Designing a nanobody against NIF3

How do you grip a surface that mixes greasy side chains, exposed loop backbone and several carboxylates? A binder has to cover the nonpolar patches without leaving the polar groups beside them short of partners. That is the problem at this site on NGG1p interacting factor NIF3, from Gammaproteobacteria. All structures and binding outcomes here are computed, and none has been measured.

Target sequence: MFKLIYYVPESHLESTKQAIFAAGAGGIGNYEQCAWQVKGIGQFKPVKGADPCLGQLDQLEQLEEWRVETIVPEAQAKQVVQALQTSHPYEEPAFEFIQMVDVQY

Starting nanobody: QLQLVESGGGLVQAGGSLRLSCTASGSTFAMGWFRQGPGKEREFVASIYVFTGSTYYADSVKGRFTISRDNAKNTLYLQMNSLKSEDTAVYYCAAGLDYFSTPEKYHWGKGTRVTVSS

Backbone model:
């Protein structure tokens, strides 16, 4: 079981969630569309060696974006990534998978 | 496919003004203007980041040109004041879809011609 974390502008927050849920994200037992989200400020500063999109080196850029977290069965991870990429406004969306560990009590 | 449609080019006397427009068919991360004068390479003029509002200008146009965007109309503008004969060029609208897009991935309009007469 993976935890998926991705970042998206507000304009595509709901559409990306619906796309990844349809691809198999967010199922926990008899619950579906399970996710968590937080609005935040992303930032980056291109430095020597970067080629920023229509921008300039050494300028700090900040933008509002949402971080979304959900769970993904390992068997559906590839199709969930494809659904995220297709629905996301960016050509190279930022995302990561984290391996979840079962803890017995 | 993203489409970019420019308008507003024309003939103007030195010292005059023009306003260029560019309408995008979809979402963009950054938009900007480039120009190509006779016998010259295409050069950067100005850009704007859609979500931050940060603007950048070439030194040759700073203080004379103003880039802006109407988010509701998905339209980029270039207000060109105090025009000089060296501003004569075809002006191209350009867009990138994310902050790591390289020039090879920019989307381009067909261009609009600006001629500044003395």
């Amino acid at each position: 079981m993976f935890k998926l974390i991705y970042y998206v502008p507000e304009s595509h927050l709901e559409s990306t969630k619906q796309a990844i849920f349809a691809a198999g994200a967010g199922g926990i037992g008899n619950y579906e569309q399970c996710a968590w989200q937080v609005k935040g400020i992303g930032q980056f500063k291109p430095v020597k060696g970067a080629d920023p999109c229509l921008g300039q080196l050494d300028q700090l850029e900040q933008l509002e974006e949402w971080r979304v977290e959900t769970i993904v069965p390992e068997a559906q991870a590839k199709q969930v990534v494809q659904a995220l990429q297709t629905s996301h406004p960016y050509e190279e969306p930022a995302f990561e998978f984290i391996q979840m560990v079962d803890v017995q009590y | 496919q993203l489409q970019l449609v420019e308008s507003g080019g024309g003939l103007v006397q030195a010292g005059g003004s023009l306003r260029l427009s560019c309408t995008a068919s979809g979402s963009t991360f950054a938009m900007g203007w480039f120009r190509q004068g006779p016998g010259k390479e295409r050069e950067f003029v100005a850009s704007i980041y859609v979500f931050t509002g940060s603007t950048y200008y070439a030194d040759s146009v700073k203080g004379r040109f103003t880039i802006s965007r109407d988010n509701a109309k998905n339209t980029l503008y270039l207000q060109m004041n105090s025009l000089k004969s060296e501003d004569t060029a075809v002006y191209y609208c350009a867009a990138g879809l994310d902050y790591f897009s390289t020039p090879e991935k920019y989307h381009w309009g067909k261009g609009t011609r600006v001629t500044v007469s003395s």

Numbering is sequential along each chain, with no antibody scheme. In the starting model, binder A30, F34, S47, Y49 and Y106 surround target L54, which sits in a loop. Binder F29, Y49 and Y99 cover F44 on a target strand, binder S54 and Y56 hydrogen-bond to target E61, and binder L97, D98 and K105 face the target's Y90–E92 loop.

Every swap is in the nanobody. Each mutant is compared with the parent sequence, meaning the best design so far.

1. Y106->F may render the binder less potent than the parent sequence, by this prediction. Y106 rests against target L54 and hydrogen-bonds to its backbone. Phenylalanine keeps the ring but lacks the hydroxyl, so I suspect that bond matters. The mutant cannot be placed reliably on the target, and Y106 stays.

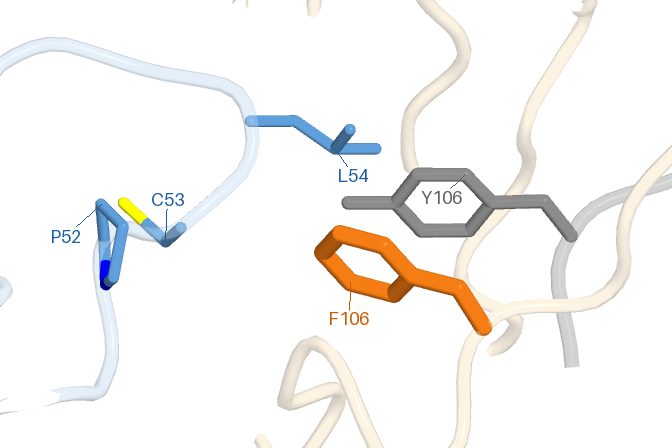
Y106->F near target P52, C53 and L54, with the old side chain gray, the new one orange and target residues blue. The close-ups each come from a single predicted structure, whose polar contacts are dashed; a bond that most other predictions lack is treated as absent in the text.

2. In the D98->S mutant, the predicted interaction is weakened. D98 touches target Y90 and hydrogen-bonds to the backbone of E91 and E92, despite the nearby negative charge of E91. In this background, those bonds may be worth more than relief from repulsion, though serine's contacts are uncertain. The swap is dropped.

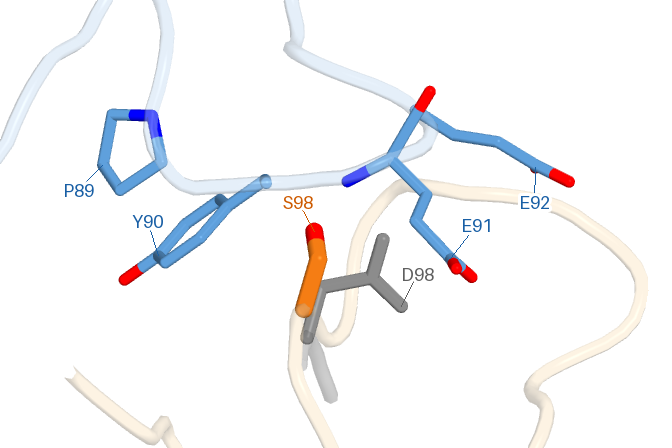
D98->S, overlaid on the earlier pose, beside target P89 through E92.

3. The A95->R, D98->M, Y106->D mutant is built from the parent sequence and is predicted to be the weaker binder. Methionine cannot reproduce D98's side-chain hydrogen bonds, while the other swaps put charges where the binder meets the nonpolar target L54. Any of these could hurt, and no dependable pose settles it. None is kept.

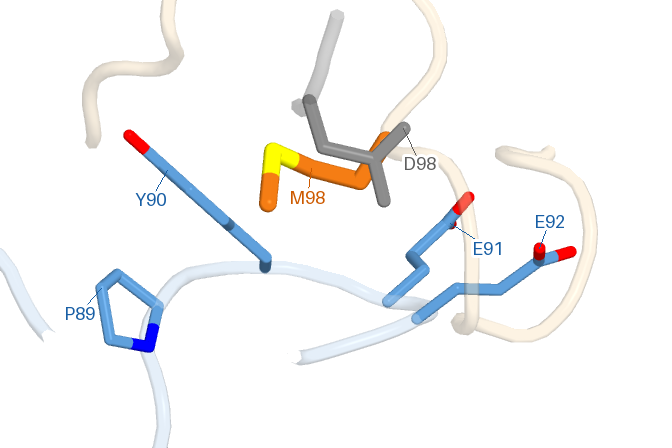
D98->M, overlaid on the earlier pose, with target Y90, E91 and E92.

4. In terms of predicted binding, Y49->L, S54->T and Y99->W together are a step backward. Both tyrosines lie against target F44 and hydrogen-bond to the C53 backbone, and binder S54 bonds to target E61. Shrinking one side chain while enlarging the other may spoil the fit around F44, but the new geometry is unresolved. The parent sequence stands.

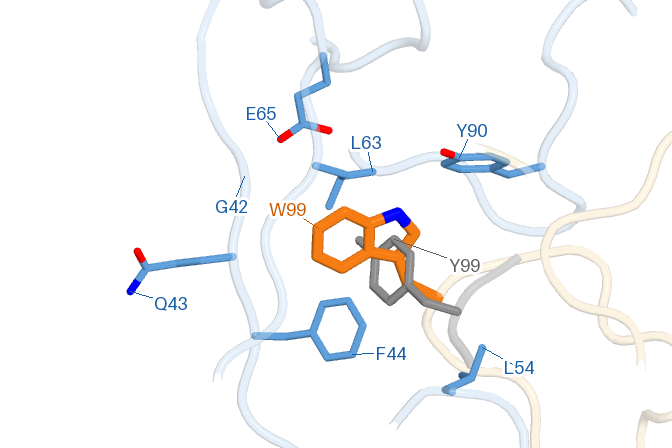
Y99->W among target residues including F44, L54, L63 and Y90.

5. Here's my read on S47->E, T52->S and L97->I: probably a loss in affinity, as modelled. Binder T52 and L97 contact target L63 and E91, respectively, while S47 hydrogen-bonds to the target L54 backbone. A long, charged glutamate seems a poor substitute for that serine, although neither a trustworthy pose nor a single swap confirms it. All three are discarded.

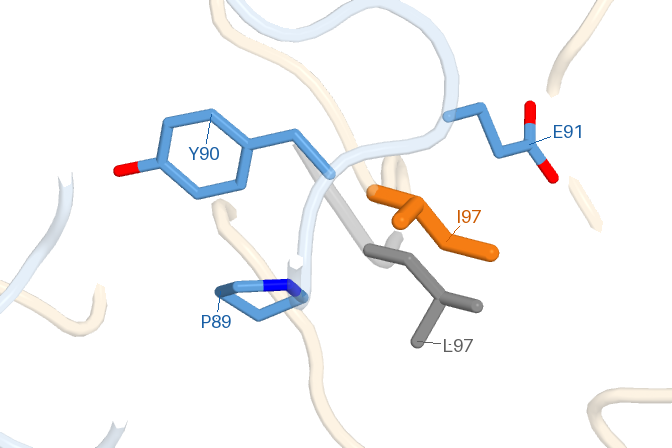
L97->I next to target P89, Y90 and E91.

6. F29->R, Y49->S and K105->N are predicted to leave the binder less potent. They remove two rings from target F44, along with the lysine that forms a salt bridge to target E92. Lost nonpolar burial and lost charge pairing are both plausible causes, and the model finds no clear binding mode. Nothing carries forward.

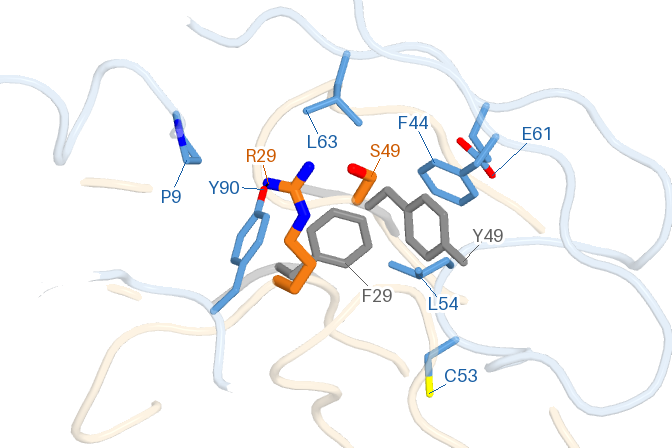
Y49->S and F29->R with target F44, C53, L54 and Y90.

7. In the Y49->F mutant, the computed interaction is weakened. Y49 spans target F44, C53, L54, G55 and E61, and hydrogen-bonds to the C53 backbone. The mutant's placement is uncertain, but since only the hydroxyl is removed, I infer that the ring alone does not do the whole job. Y49 stays.

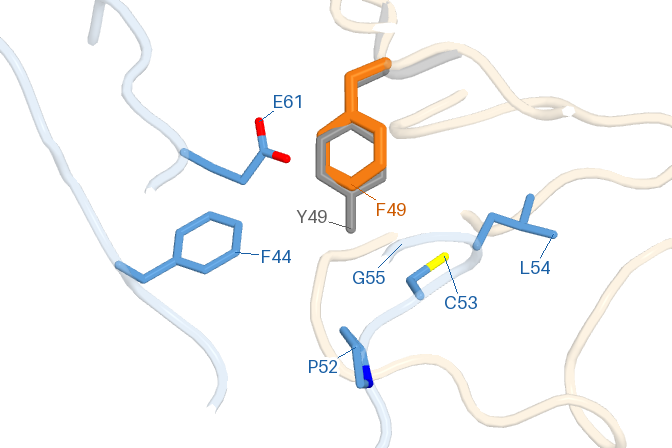
Y49->F, overlaid on the earlier pose, near target F44, C53, L54 and E61.

8. The A30->F, T52->L, Y56->N mutant comes out as the weaker binder in the prediction. Phenylalanine may crowd target L54, which A30 already touches. Asparagine may be too short to replace Y56, which lies along target G55, Q56 and Q59 and bonds to E61. Without a reliable pose, I cannot judge the new leucine near target L63. The parent sequence is unchanged.

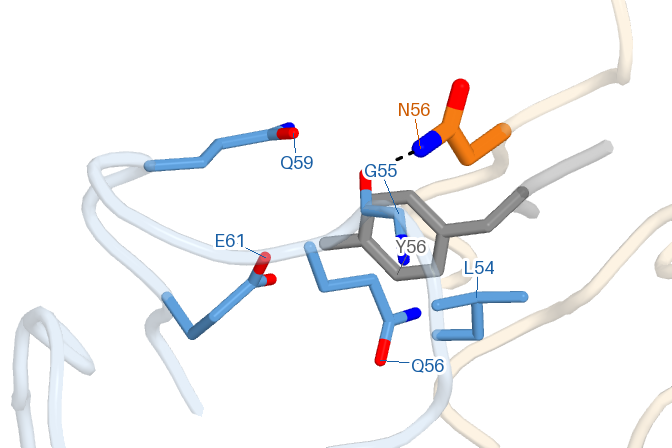
Y56->N beside target G55, Q56, Q59 and E61.

9. For modelled binding, Y49->L, D98->S and Y99->W are a step back from the parent sequence. Each has appeared in an unfavorable mutant, and combining them brings no rescue. They may disturb both the cover on target F44 and the bonds to target E91 and E92, though the resulting contacts are unknown. The set is dropped.

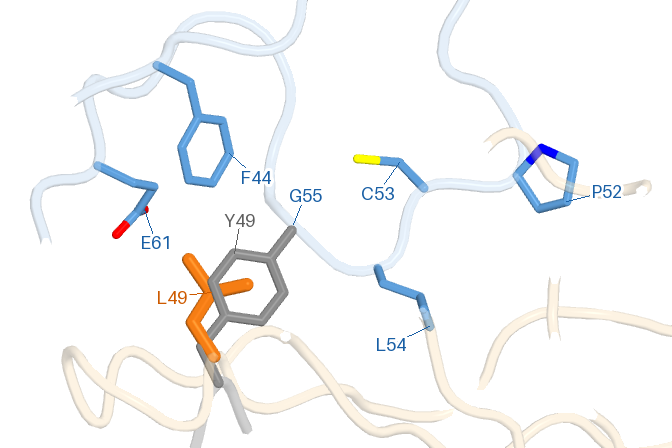
Y49->L with target F44, C53, L54 and E61.

10. My read on S47->D, F51->V and T52->S: probably a loss in predicted affinity. As in mutant 5, an acid replaces the serine bonded to the target L54 backbone, and T52 loses a methyl near target L63. Valine also has less reach than F51, which contacts target P9 and Y90. No convincing complex emerges to separate these effects, and none is retained.

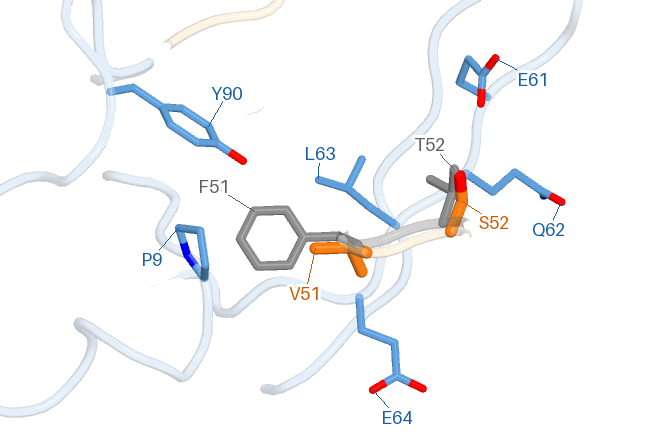
F51->V and T52->S, overlaid on the earlier pose, near target P9, L63 and Y90.

11. T52->Q, Y99->R and F100->D may render the binder more potent, according to the prediction. Q52 reaches target Q62 as well as L63. R99 keeps the contact with target F44 and the backbone-to-backbone bond with C53, so a ring is not required there. D100 only grazes target A50 through C53, much as F100 grazed C53. Elsewhere, binder L97 gains a main-chain bond to target E91, binder A30 and F51 pick up target C53 and P89, respectively, and binder D98 leaves target Y90. No single swap can claim the credit, and all three enter the parent sequence.

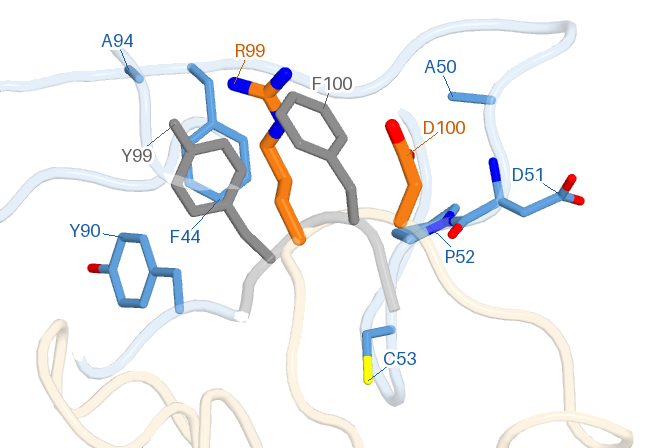
Y99->R and F100->D with target F44, A50 through C53, and Y90.

12. In the G32->R, Y56->W, Y106->E mutant, the predicted interaction is greatly weakened. G32 lies just within reach of target L54 and Y106 bonds to its backbone, so these swaps would bring long, charged side chains toward a leucine. Tryptophan may also forfeit Y56's bond to target E61. The pose is too uncertain to check, and mutant 11 remains the parent.

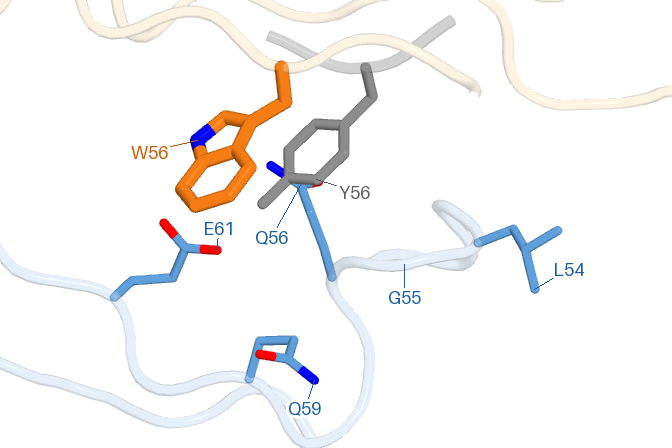
Y56->W near target G55, Q56, Q59 and E61.

13. The R99->I, D100->R, S101->Y mutant, built from that parent, is predicted to be much the weaker binder. R99 and S101 make main-chain bonds to target C53 and D51, respectively. Such bonds need no particular side chain, but branching or bulk could distort the loop presenting them. That is conjecture, since the mutant has no settled placement. It is set aside.

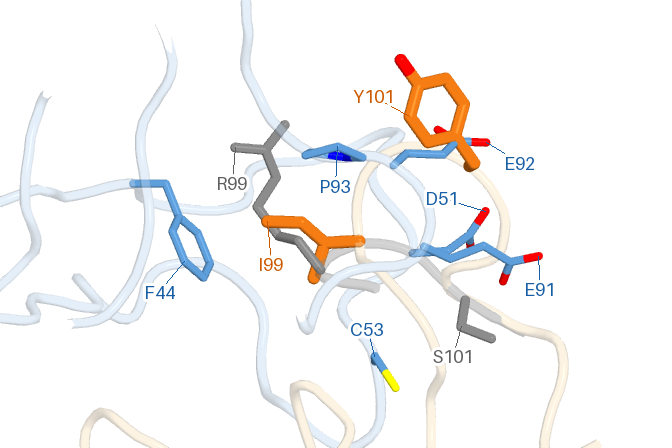
S101->Y and R99->I, overlaid on the earlier pose, with target F44, D51, C53 and E92.

14. In terms of computed binding, Y56->T, A95->M and R99->W are a large step backward. Threonine probably cannot reach target E61 as Y56 does, methionine adds bulk near target L54, and tryptophan changes the surface offered to target F44. The new contacts are undetermined, and tryptophan at 99 has only appeared with other swaps, so I cannot single it out. None is kept.

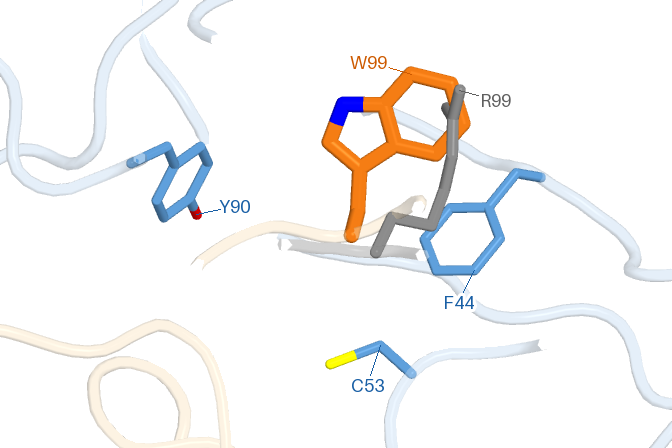
R99->W beside target F44, C53 and Y90.

15. Here's my read on F51->G, Q52->G and D98->S: probably a gain in affinity, as predicted. This is surprising, because F51 gives up target P9, P89 and Y90, both glycines merely brush the target strand around Q62 and L63, and S98 loses D98's hydrogen bonds. In exchange, binder F29 and Y49 reach target L63 and binder D100 bonds to the target D51 backbone, although binder A30 leaves target C53. Perhaps the glycines let the nanobody settle differently, making it worthwhile to remove a charge near target E91 and E92. D98->S alone is unfavorable in mutant 2, so either context changes its effect or the glycines outweigh it. This becomes the parent sequence.

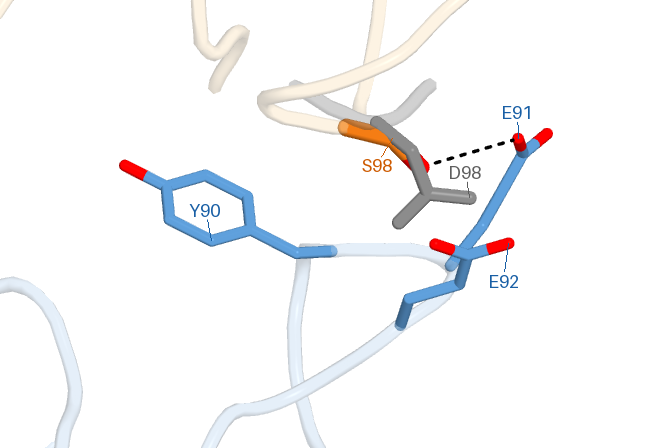
D98->S with target Y90, E91 and E92.

16. A95->K is expected to render the binder far less potent than the parent sequence. Like alanine, lysine only skims target L54, so its own contacts do not explain the drop. Binder F29 and Y49 lose target L63 and binder D100 loses its bond to target D51, while binder S27 gains target H12 and P89. I infer that accommodating lysine shifts the wider interface. A95 stays.

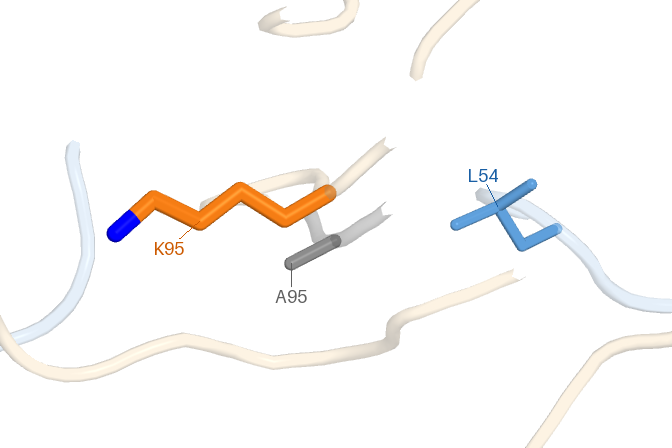
A95->K next to target L54.

17. In the S27->G mutant, the modelled interaction is strengthened. Serine's hydrogen bond to target S11 disappears, and glycine makes only glancing contact with target H12 and P89. Farther away, binder G51 gains a backbone-to-backbone bond with target E64, while binder Y106 loses contact with target C53. Releasing a peripheral contact may let the binder sit better against the strand. The swap is kept.

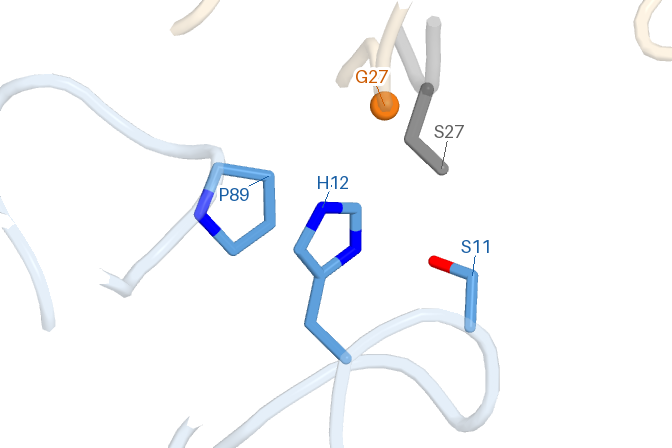
S27->G near target S11, H12 and P89.

The best design overall is mutant 17, which carries S27->G, F51->G, T52->G, D98->S, Y99->R and F100->D relative to the start. It is predicted to bind far better than the starting nanobody, and its interface is modelled with confidence.

Final sequence: QLQLVESGGGLVQAGGSLRLSCTASGGTFAMGWFRQGPGKEREFVASIYVGGGSTYYADSVKGRFTISRDNAKNTLYLQMNSLKSEDTAVYYCAAGLSRDSTPEKYHWGKGTRVTVSS

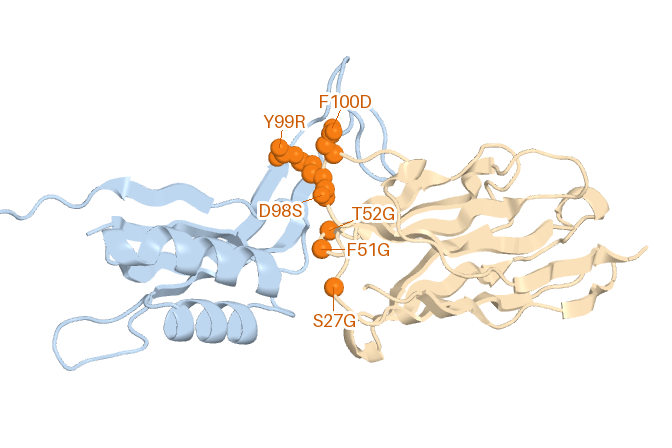
The final complex, with the target pale blue, the binder pale orange and side chains that differ from the start as orange spheres.

So what does this target want? The predictions favor an uncharged pocket for target L54, built from binder A30, F34, S47 and Y106, and cover for target F44 from binder F29, Y49 and R99. The clearest side-chain preference is for tyrosine at binder 49 and 106. Each hydrogen-bonds to the target's loop backbone, and removing either hydroxyl alone lowers predicted binding. Binder S54 and Y56 supply hydrogen bonds to target E61, though neither is tested alone.

The predictions also favor main-chain pairing, with binder G51, L97, R99 and S101 bonding to target E64, E91, C53 and D51, respectively. Small residues seem to help this arrangement: glycine at binder 27 on its own, and glycines at 51 and 52 as a package with S98, which ends up hydrogen-bonded to target E91. The starting salt bridge from binder K105 is not among the final contacts.

What the predictions disfavor is charge or bulk around target L54. That evidence is direct for lysine at binder 95, and only suggestive at 30, 32, 47 and 106, where such swaps come in groups. They also argue against using D98->S in the starting nanobody without the accompanying changes.